# Substitutions in a nanobody directed at a Thauera PglD N-terminal domain-containing protein

The target is a PglD N-terminal domain-containing protein from Thauera.

Target sequence: MRKIMLIGAGAGVSEEAVRAAFARIAPVEWVIIVRDGNPELPLILVAADVSHIGVYDVLVRADGLSLAGKRVRAHAVLR

Starting nanobody, numbered sequentially along the chain: QVQLQESGGGSVQAGGSLTLSCAASGYTGSRTIMGWFRQAPGKENEGVAAILISGGSPTYADSVKGRFTISRDNAKDTVYLRMNSLKPEDTAIYYCASIEILGGGYIAYEYWGQGTQVTVSS

In silico complex, binder last:
């Protein structure tokens, strides 16, 4: 299980939309949207099972995903 | 350095309840997510519940929805996992984990506690 950070989504992004879009890439355990600091610039954390295609392939597919009208950048959470 | 200390584990009969707690200290970031993960013998680690420390709606694994509740203490950097209607399948080591977001949102680190055993007998 890895945690993926998505940056640059539209302010109106919902957990349901994130789950729906990310589920096409990898199984999703949970989603949290962080709006602290600037609610116009939400930060998204996705806990996903990367065992099938590997974390690098998940990042490639998640990078540029459109969420609430904007394309996100994807990063793995460091351990 | 973020440090996490779990407590509240133990043995209980099926249908019973337990409440786990996790005290966090040493974080320097303004954005912290805390959650619970569990590992049963011979199985992979799985997510149970997570919450943003500053507030927000918690998230749950489907297998625990309606039975488990994650919450936080407004006055402390502590999260709780209230576990009701426990089943033998809930038997696992429960880990508190946190994600500290730094660098204005560009860097994130994950921290883990040492775990607490929960045993649910038939």
């Amino acid at each position: 299980m890895r945690k993926i950070m998505l940056i640059g989504a539209g302010a109106g992004v919902s957990e349901e939309a994130v789950r729906a879009a990310f589920a096409r890439i990898a199984p999703v355990e949970w989603v949290i949207i962080v709006r602290d600091g600037n609610p116009e610039l939400p930060l998204i954390l996705v806990a996903a099972d990367v065992s099938h295609i590997g974390v690098y392939d998940v990042l490639v597919r998640a990078d540029g995903l459109s969420l609430a009208g904007k394309r996100v950048r994807a990063h793995a959470v460091l351990r | 350095q973020v440090q996490l200390q779990e407590s509240g584990g133990g043995s209980v009969q099926a249908g019973g309840s337990l409440t786990l707690s996790c005290a966090a200290s040493g974080y320097t970031g303004s954005r912290t997510i805390m959650g619970w993960f569990r590992q049963a013998p011979g199985k992979e680690n799985e997510g149970v519940a997570a919450i943003l420390i500053s507030g927000g709606s918690p998230t749950y694994a489907d297998s625990v929805k309606g039975r488990f509740t994650i919450s936080r203490d407004n006055a402390k950097d502590t999260v709780y996992l209230r576990m009701n209607s426990l089943k033998p399948e809930d038997t696992a080591i429960y880990y508190c984990a946190s994600i500290e977001i730094l660098g204005g949102g560009y860097i994130a680190y994950e921290y883990w506690g040492q775990g607490t055993q929960v045993t649910v007998s038939s």

Nothing here has been assayed, and all structures and effects on binding are computed predictions.

1. Predicted affinity with lysine in place of Thr59 in CDR2 and tryptophan in place of Ala108 in CDR3 turns out far higher. The starting nanobody has no reliable placement on the target. In the mutant, Lys59 forms a salt bridge with target Glu15 and lies against target Trp30 and Ile32, while Trp108 covers target Met5, Ile7, His75 and Val77. Both charge pairing and hydrophobic burial plausibly contribute. This mutant becomes the template, the design on which further substitutions are made and judged.

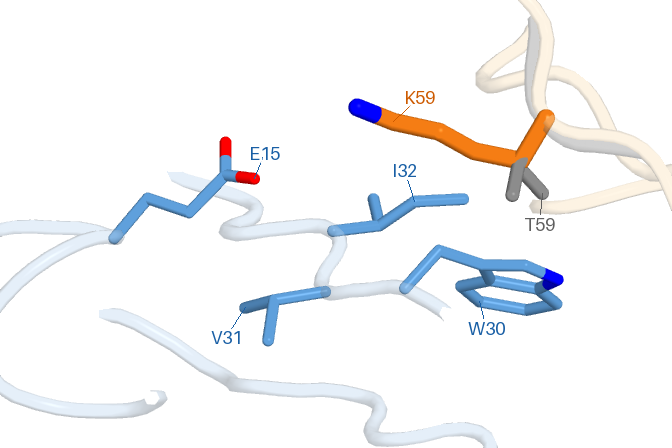
Lysine (orange) in place of Thr59 (gray), with target Glu15, Trp30, Val31 and Ile32 (blue) and the old binder overlaid on the new pose. The close-ups each come from a single predicted structure, whose polar contacts are dashed; the discussion ignores those that don't recur across predictions.

2. This mutant carries lysine in place of Ser54 in CDR2, and predicted binding is roughly preserved. Serine hydrogen-bonds to target Asp36, whereas lysine rests against it and forms a salt bridge. Binder Ile99 loses contact with target Met5. One polar interaction seems to replace another without net benefit, and the template keeps serine.

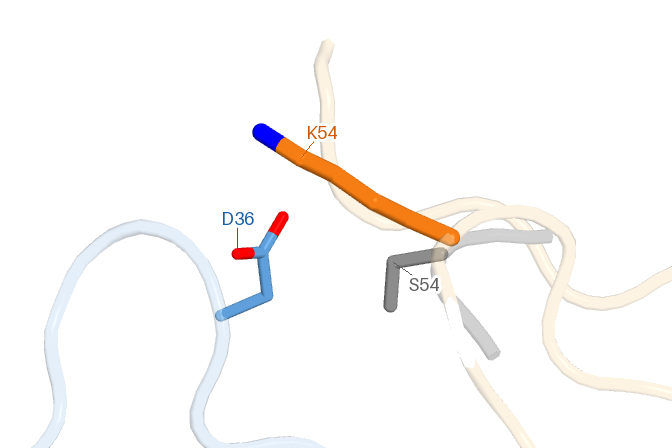
Lysine in place of Ser54, with target Asp36.

3. With threonine in place of Lys59 and asparagine in place of Tyr106 in CDR3, modelled binding suffers greatly. The mutant cannot be placed with confidence. It gives up both the charge that pairs with target Glu15 and the ring that meets target Ile7 and Leu41, so either loss could be responsible. The template stands.

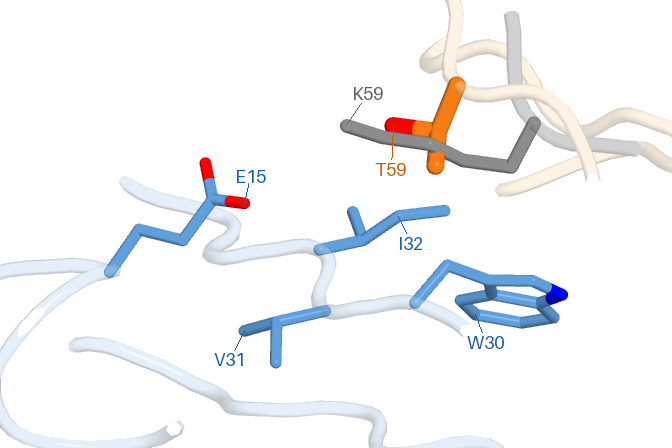
Threonine in place of Lys59, with target Glu15, Trp30, Val31 and Ile32.

4. If the binder receives leucine in place of Lys59 and tyrosine in place of Trp108, the target is expected to find it a far looser partner. Leucine still meets target Trp30 and Ile32 but cannot pair with Glu15, and the smaller tyrosine ring no longer reaches target Ile7. Binder Ile33, Ala50 and Asp62 also lose contacts. Retaining much of the hydrophobic packing appears insufficient, and neither substitution is kept.

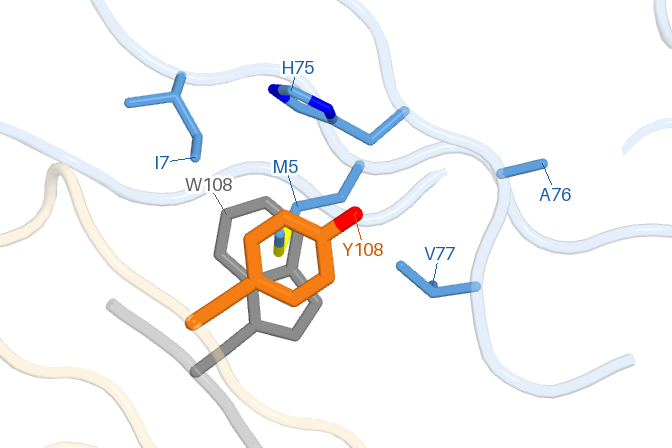
Tyrosine in place of Trp108, with target Met5, Ile7, His75 and Val77.

5. Computed affinity with methionine in place of Ile101 in CDR3 turns out higher. Isoleucine touches target Val34 and Leu43; methionine keeps Leu43 and trades Val34 for Met5. Binder Ile99 loses contact with target Leu45. The flexible, unbranched chain may fit this nonpolar strand surface more comfortably. Met101 enters the template.

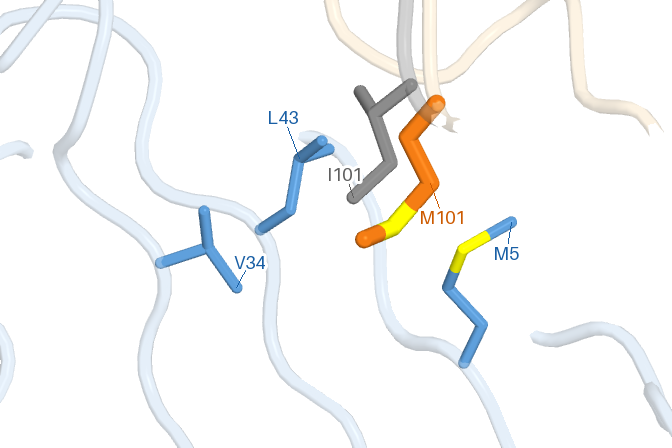
Methionine in place of Ile101, with target Met5, Val34 and Leu43.

6. This mutant has threonine in place of Glu110 in CDR3, and predicted binding is greatly diminished. Glutamate lies along target Val77 and Leu78 and hydrogen-bonds to the Leu78 backbone. Threonine, probably too short for that bond, only grazes Val77. The binder shifts, gaining some contacts elsewhere while its Arg31 loses others with target Val34 and Asp36. The template is retained.

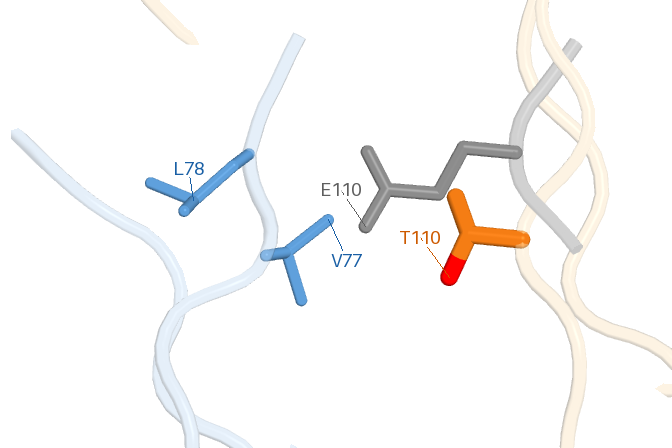
Threonine in place of Glu110, with target Val77 and Leu78.

7. With alanine in place of Lys59 and isoleucine in place of Gly104 in CDR3, predicted binding suffers severely. The binder adopts a different pose, in which Ala59 touches target Val34 and the salt bridge to target Glu15 is gone. Gly104 brushes target Ile7, Leu41 and Leu43, but isoleucine finds no stable contact. Lost charge, added bulk or both may be the cause, and neither substitution is kept.

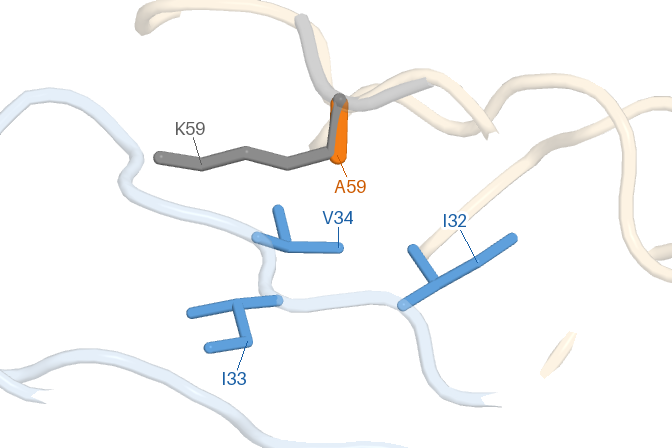
Alanine in place of Lys59, with target Ile32, Ile33 and Val34 and the old binder overlaid on the new pose.

8. If tyrosine is introduced in place of Glu110, the binder is predicted to be a much looser partner. The ring maintains contact with target Val77 and Leu78, but the hydrogen bond to the Leu78 backbone disappears, as does one from binder Lys59 to target Val31. Together with the threonine result, this suggests that position 110 needs a well-placed hydrogen-bond acceptor. Glu110 stays.

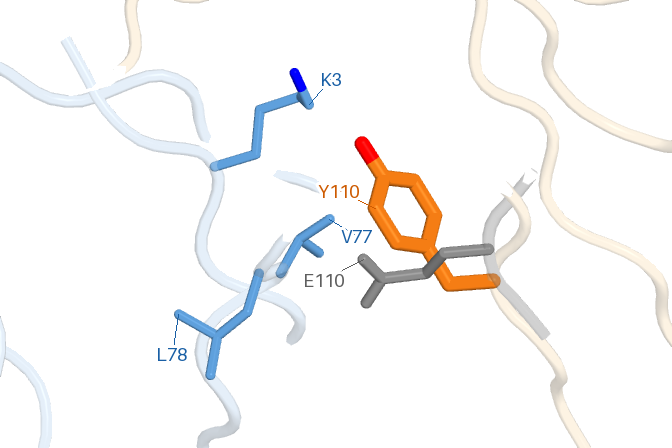
Tyrosine in place of Glu110, with target Lys3, Val77 and Leu78.

9. Modelled affinity with glycine in place of Arg31 in CDR1 and aspartate in place of Glu110 turns out far lower. No dependable pose emerges. Glycine removes the side chain that hydrogen-bonds to the target backbone at Val34, Asp36, Asn38 and Leu41, while aspartate keeps the charge at 110 but shortens its reach. The effects cannot be separated, and the template is unchanged.

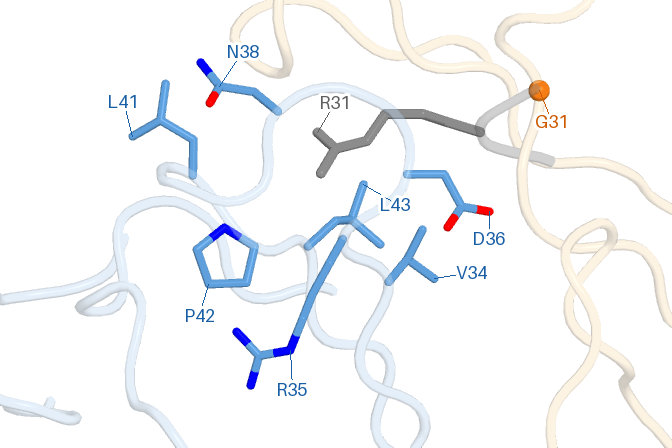
Glycine in place of Arg31, with target Val34, Asp36, Asn38, Leu41 and Leu43.

10. This mutant carries alanine in place of Gly105 and threonine in place of Tyr106, both in CDR3, and computed binding is sharply diminished. Its placement is uncertain. In the template, Gly105 skims target Met5, Ile7 and Leu43, and Tyr106 rests on Ile7. An added methyl group may crowd the loop, or the ring may be missed. Both substitutions are dropped.

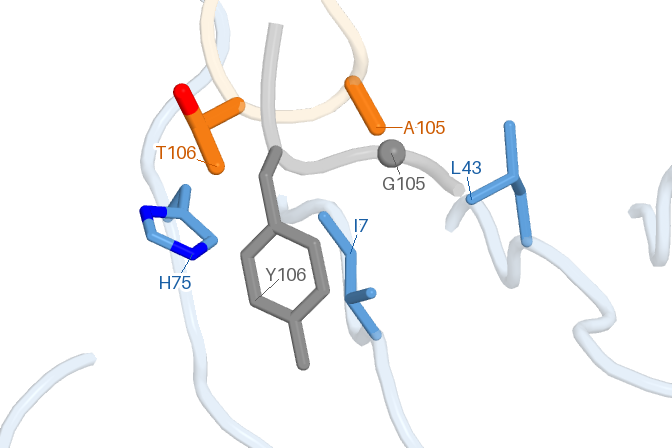
Alanine in place of Gly105 and threonine in place of Tyr106, with target Ile7, Leu43 and His75.

11. With phenylalanine in place of Gly29 in CDR1, predicted binding suffers. Neither residue contacts the target consistently, so the contacts do not explain the result. The template keeps glycine.

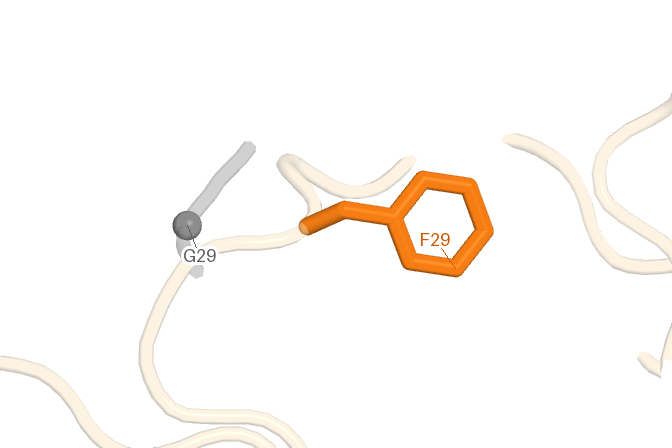
Phenylalanine in place of Gly29, with the old binder overlaid on the new pose and no target residue near enough to draw.

12. If the binder carries tyrosine in place of Arg31, the target is expected to find it a looser partner. Arginine's hydrogen bonds to the target backbone give way to a glancing contact with target Asp36, and binder Lys59 and Met101 also lose contacts. Tyrosine presumably cannot match the guanidinium group as a donor to several carbonyls at once. Arg31 stays.

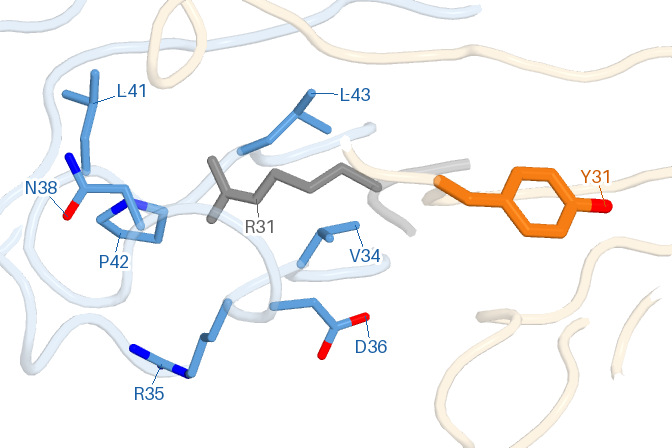
Tyrosine in place of Arg31, with target Val34, Asp36, Asn38, Leu41 and Leu43.

13. Predicted affinity with valine in place of Ile33 in CDR1 and glutamine in place of Glu100 in CDR3 turns out higher. Valine keeps target Ile32 and Leu45 but releases Val34, and neither residue at 100 makes a lasting contact. Binder Ile99 and Met101 gain target Leu45 and Val34, respectively, and the Gly104 backbone bonds to target Asn38, although Arg31 loses some contacts. The gain may reflect repacking, removal of a negative charge or both. The pair joins the template.

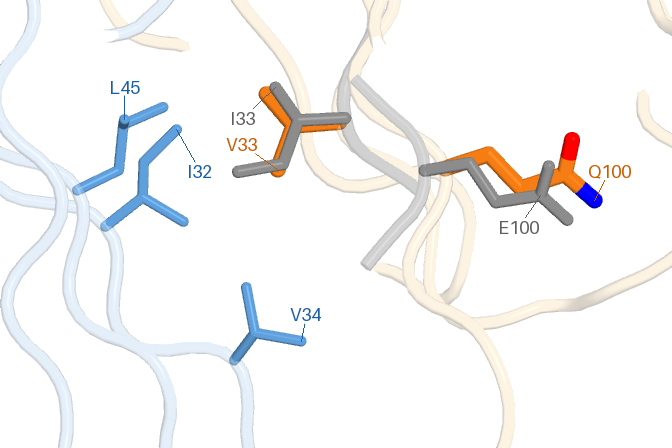
Valine in place of Ile33 and glutamine in place of Glu100, with target Ile32, Val34 and Leu45.

14. This mutant has glycine in place of Ser54 and isoleucine in place of Glu110, and modelled binding is greatly diminished. The complex has no convincing arrangement. Neither new residue offers a side-chain hydrogen bond to replace those with target Asp36 and Leu78. The result fits the earlier sensitivity of position 110, though glycine may contribute. The template stands.

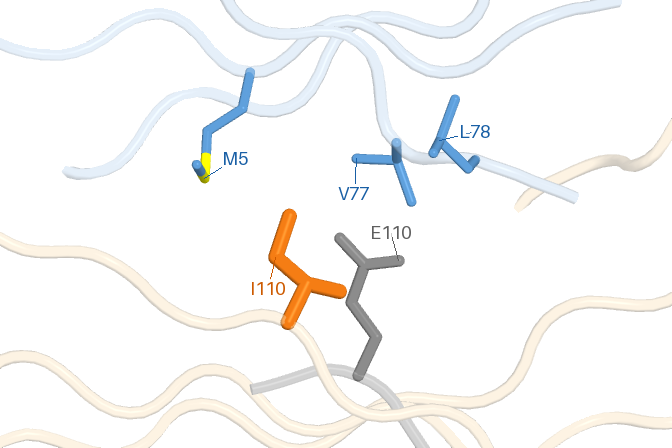
Isoleucine in place of Glu110, with target Met5, Val77 and Leu78.

15. With histidine in place of Lys59, predicted binding suffers heavily. This change alone leaves the binder without a reliable pose. Histidine is shorter and mostly neutral, so it probably cannot both lie across target Trp30 and Ile32 and pair with Glu15. Lys59 is retained.

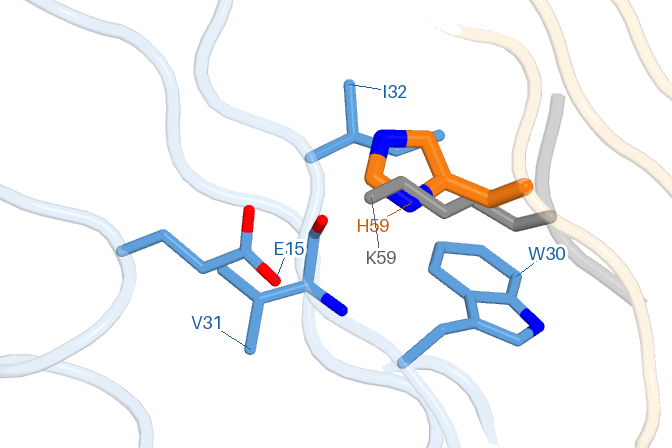
Histidine in place of Lys59, with target Glu15, Trp30, Val31 and Ile32.

16. If phenylalanine is introduced in place of Tyr106, the binder is predicted to be a tighter partner. Tyrosine here contacts target Ile7, Gly8, Leu41 and Leu43 and hydrogen-bonds to the Gly8 backbone, whereas phenylalanine keeps only Ile7. Binder Ile99 and Met101 also lose contacts, so local packing does not explain the gain. It may come from binder Arg31, which gains hydrogen bonds with target Val34 and Asp36. Phe106 enters the template.

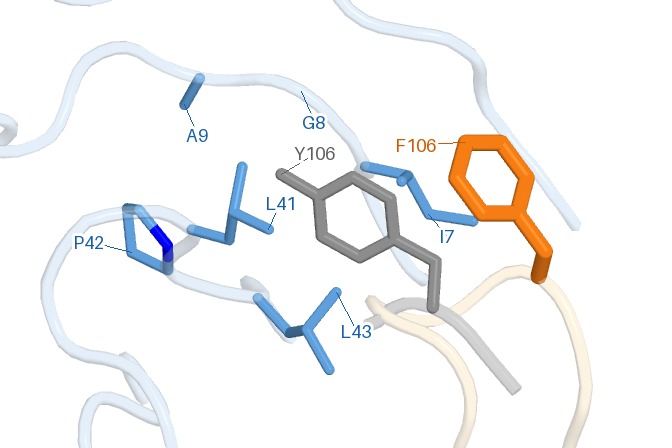
Phenylalanine in place of Tyr106, with target Ile7, Gly8, Leu41 and Leu43.

17. Computed affinity with valine in place of Trp108 turns out far lower. Tryptophan spans target Met5, His75 and Val77, but valine reaches only Val77. Binder Arg31 and Glu110 also lose contacts. This patch appears to need a broad side chain as well as a hydrophobic one. The template keeps Trp108.

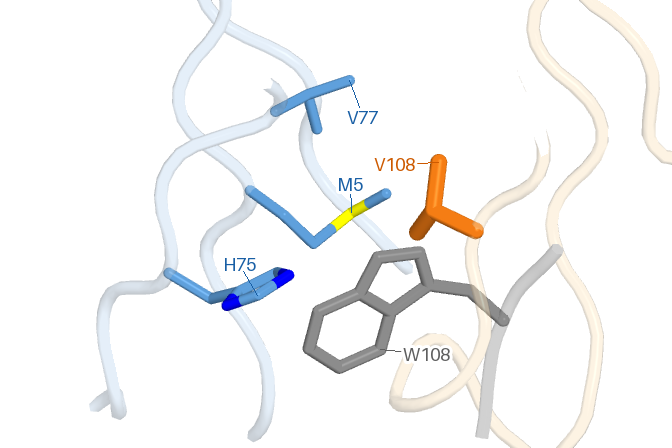
Valine in place of Trp108, with target Met5, His75 and Val77.

The best design is mutant 16, which differs from the start by Val33, Lys59, Gln100, Met101, Phe106 and Trp108. It is predicted to bind far better, through a confidently modelled interface.

Final sequence: QVQLQESGGGSVQAGGSLTLSCAASGYTGSRTVMGWFRQAPGKENEGVAAILISGGSPKYADSVKGRFTISRDNAKDTVYLRMNSLKPEDTAIYYCASIQMLGGGFIWYEYWGQGTQVTVSS

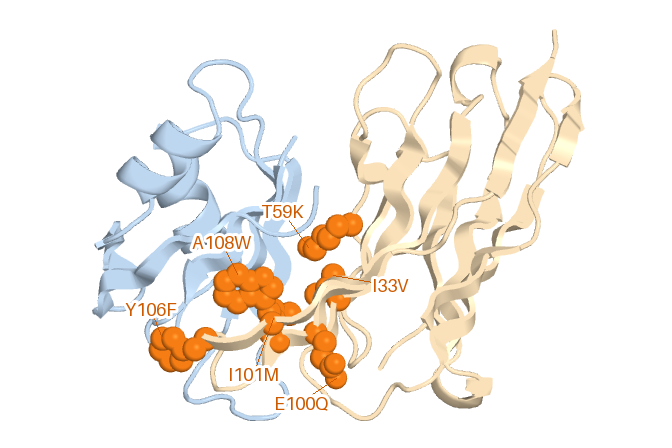
The final complex, with the target pale blue, the binder pale orange and side chains that differ from the start as orange spheres.

The predictions favor a binder that covers the target's hydrophobic strands and secures their margins with long polar side chains. Lys59 pairs with target Glu15 while lying on Trp30 and Ile32, Arg31 bonds to the target backbone around Asp36, and Glu110 bonds to the backbone of target Leu78. Trp108 supplies a broad ring over target Met5, His75 and Val77.

Around these positions, the predictions favor flexible methionine at 101, a nonpolar ring at 106, and Val33 together with Gln100. They disfavor shorter, uncharged residues at 59, smaller ones at 108, replacement of Arg31 or Glu110, and phenylalanine at 29. Small polar residues at 106 and added bulk at Gly104 or Gly105 also warrant caution, although that evidence comes only from double mutants.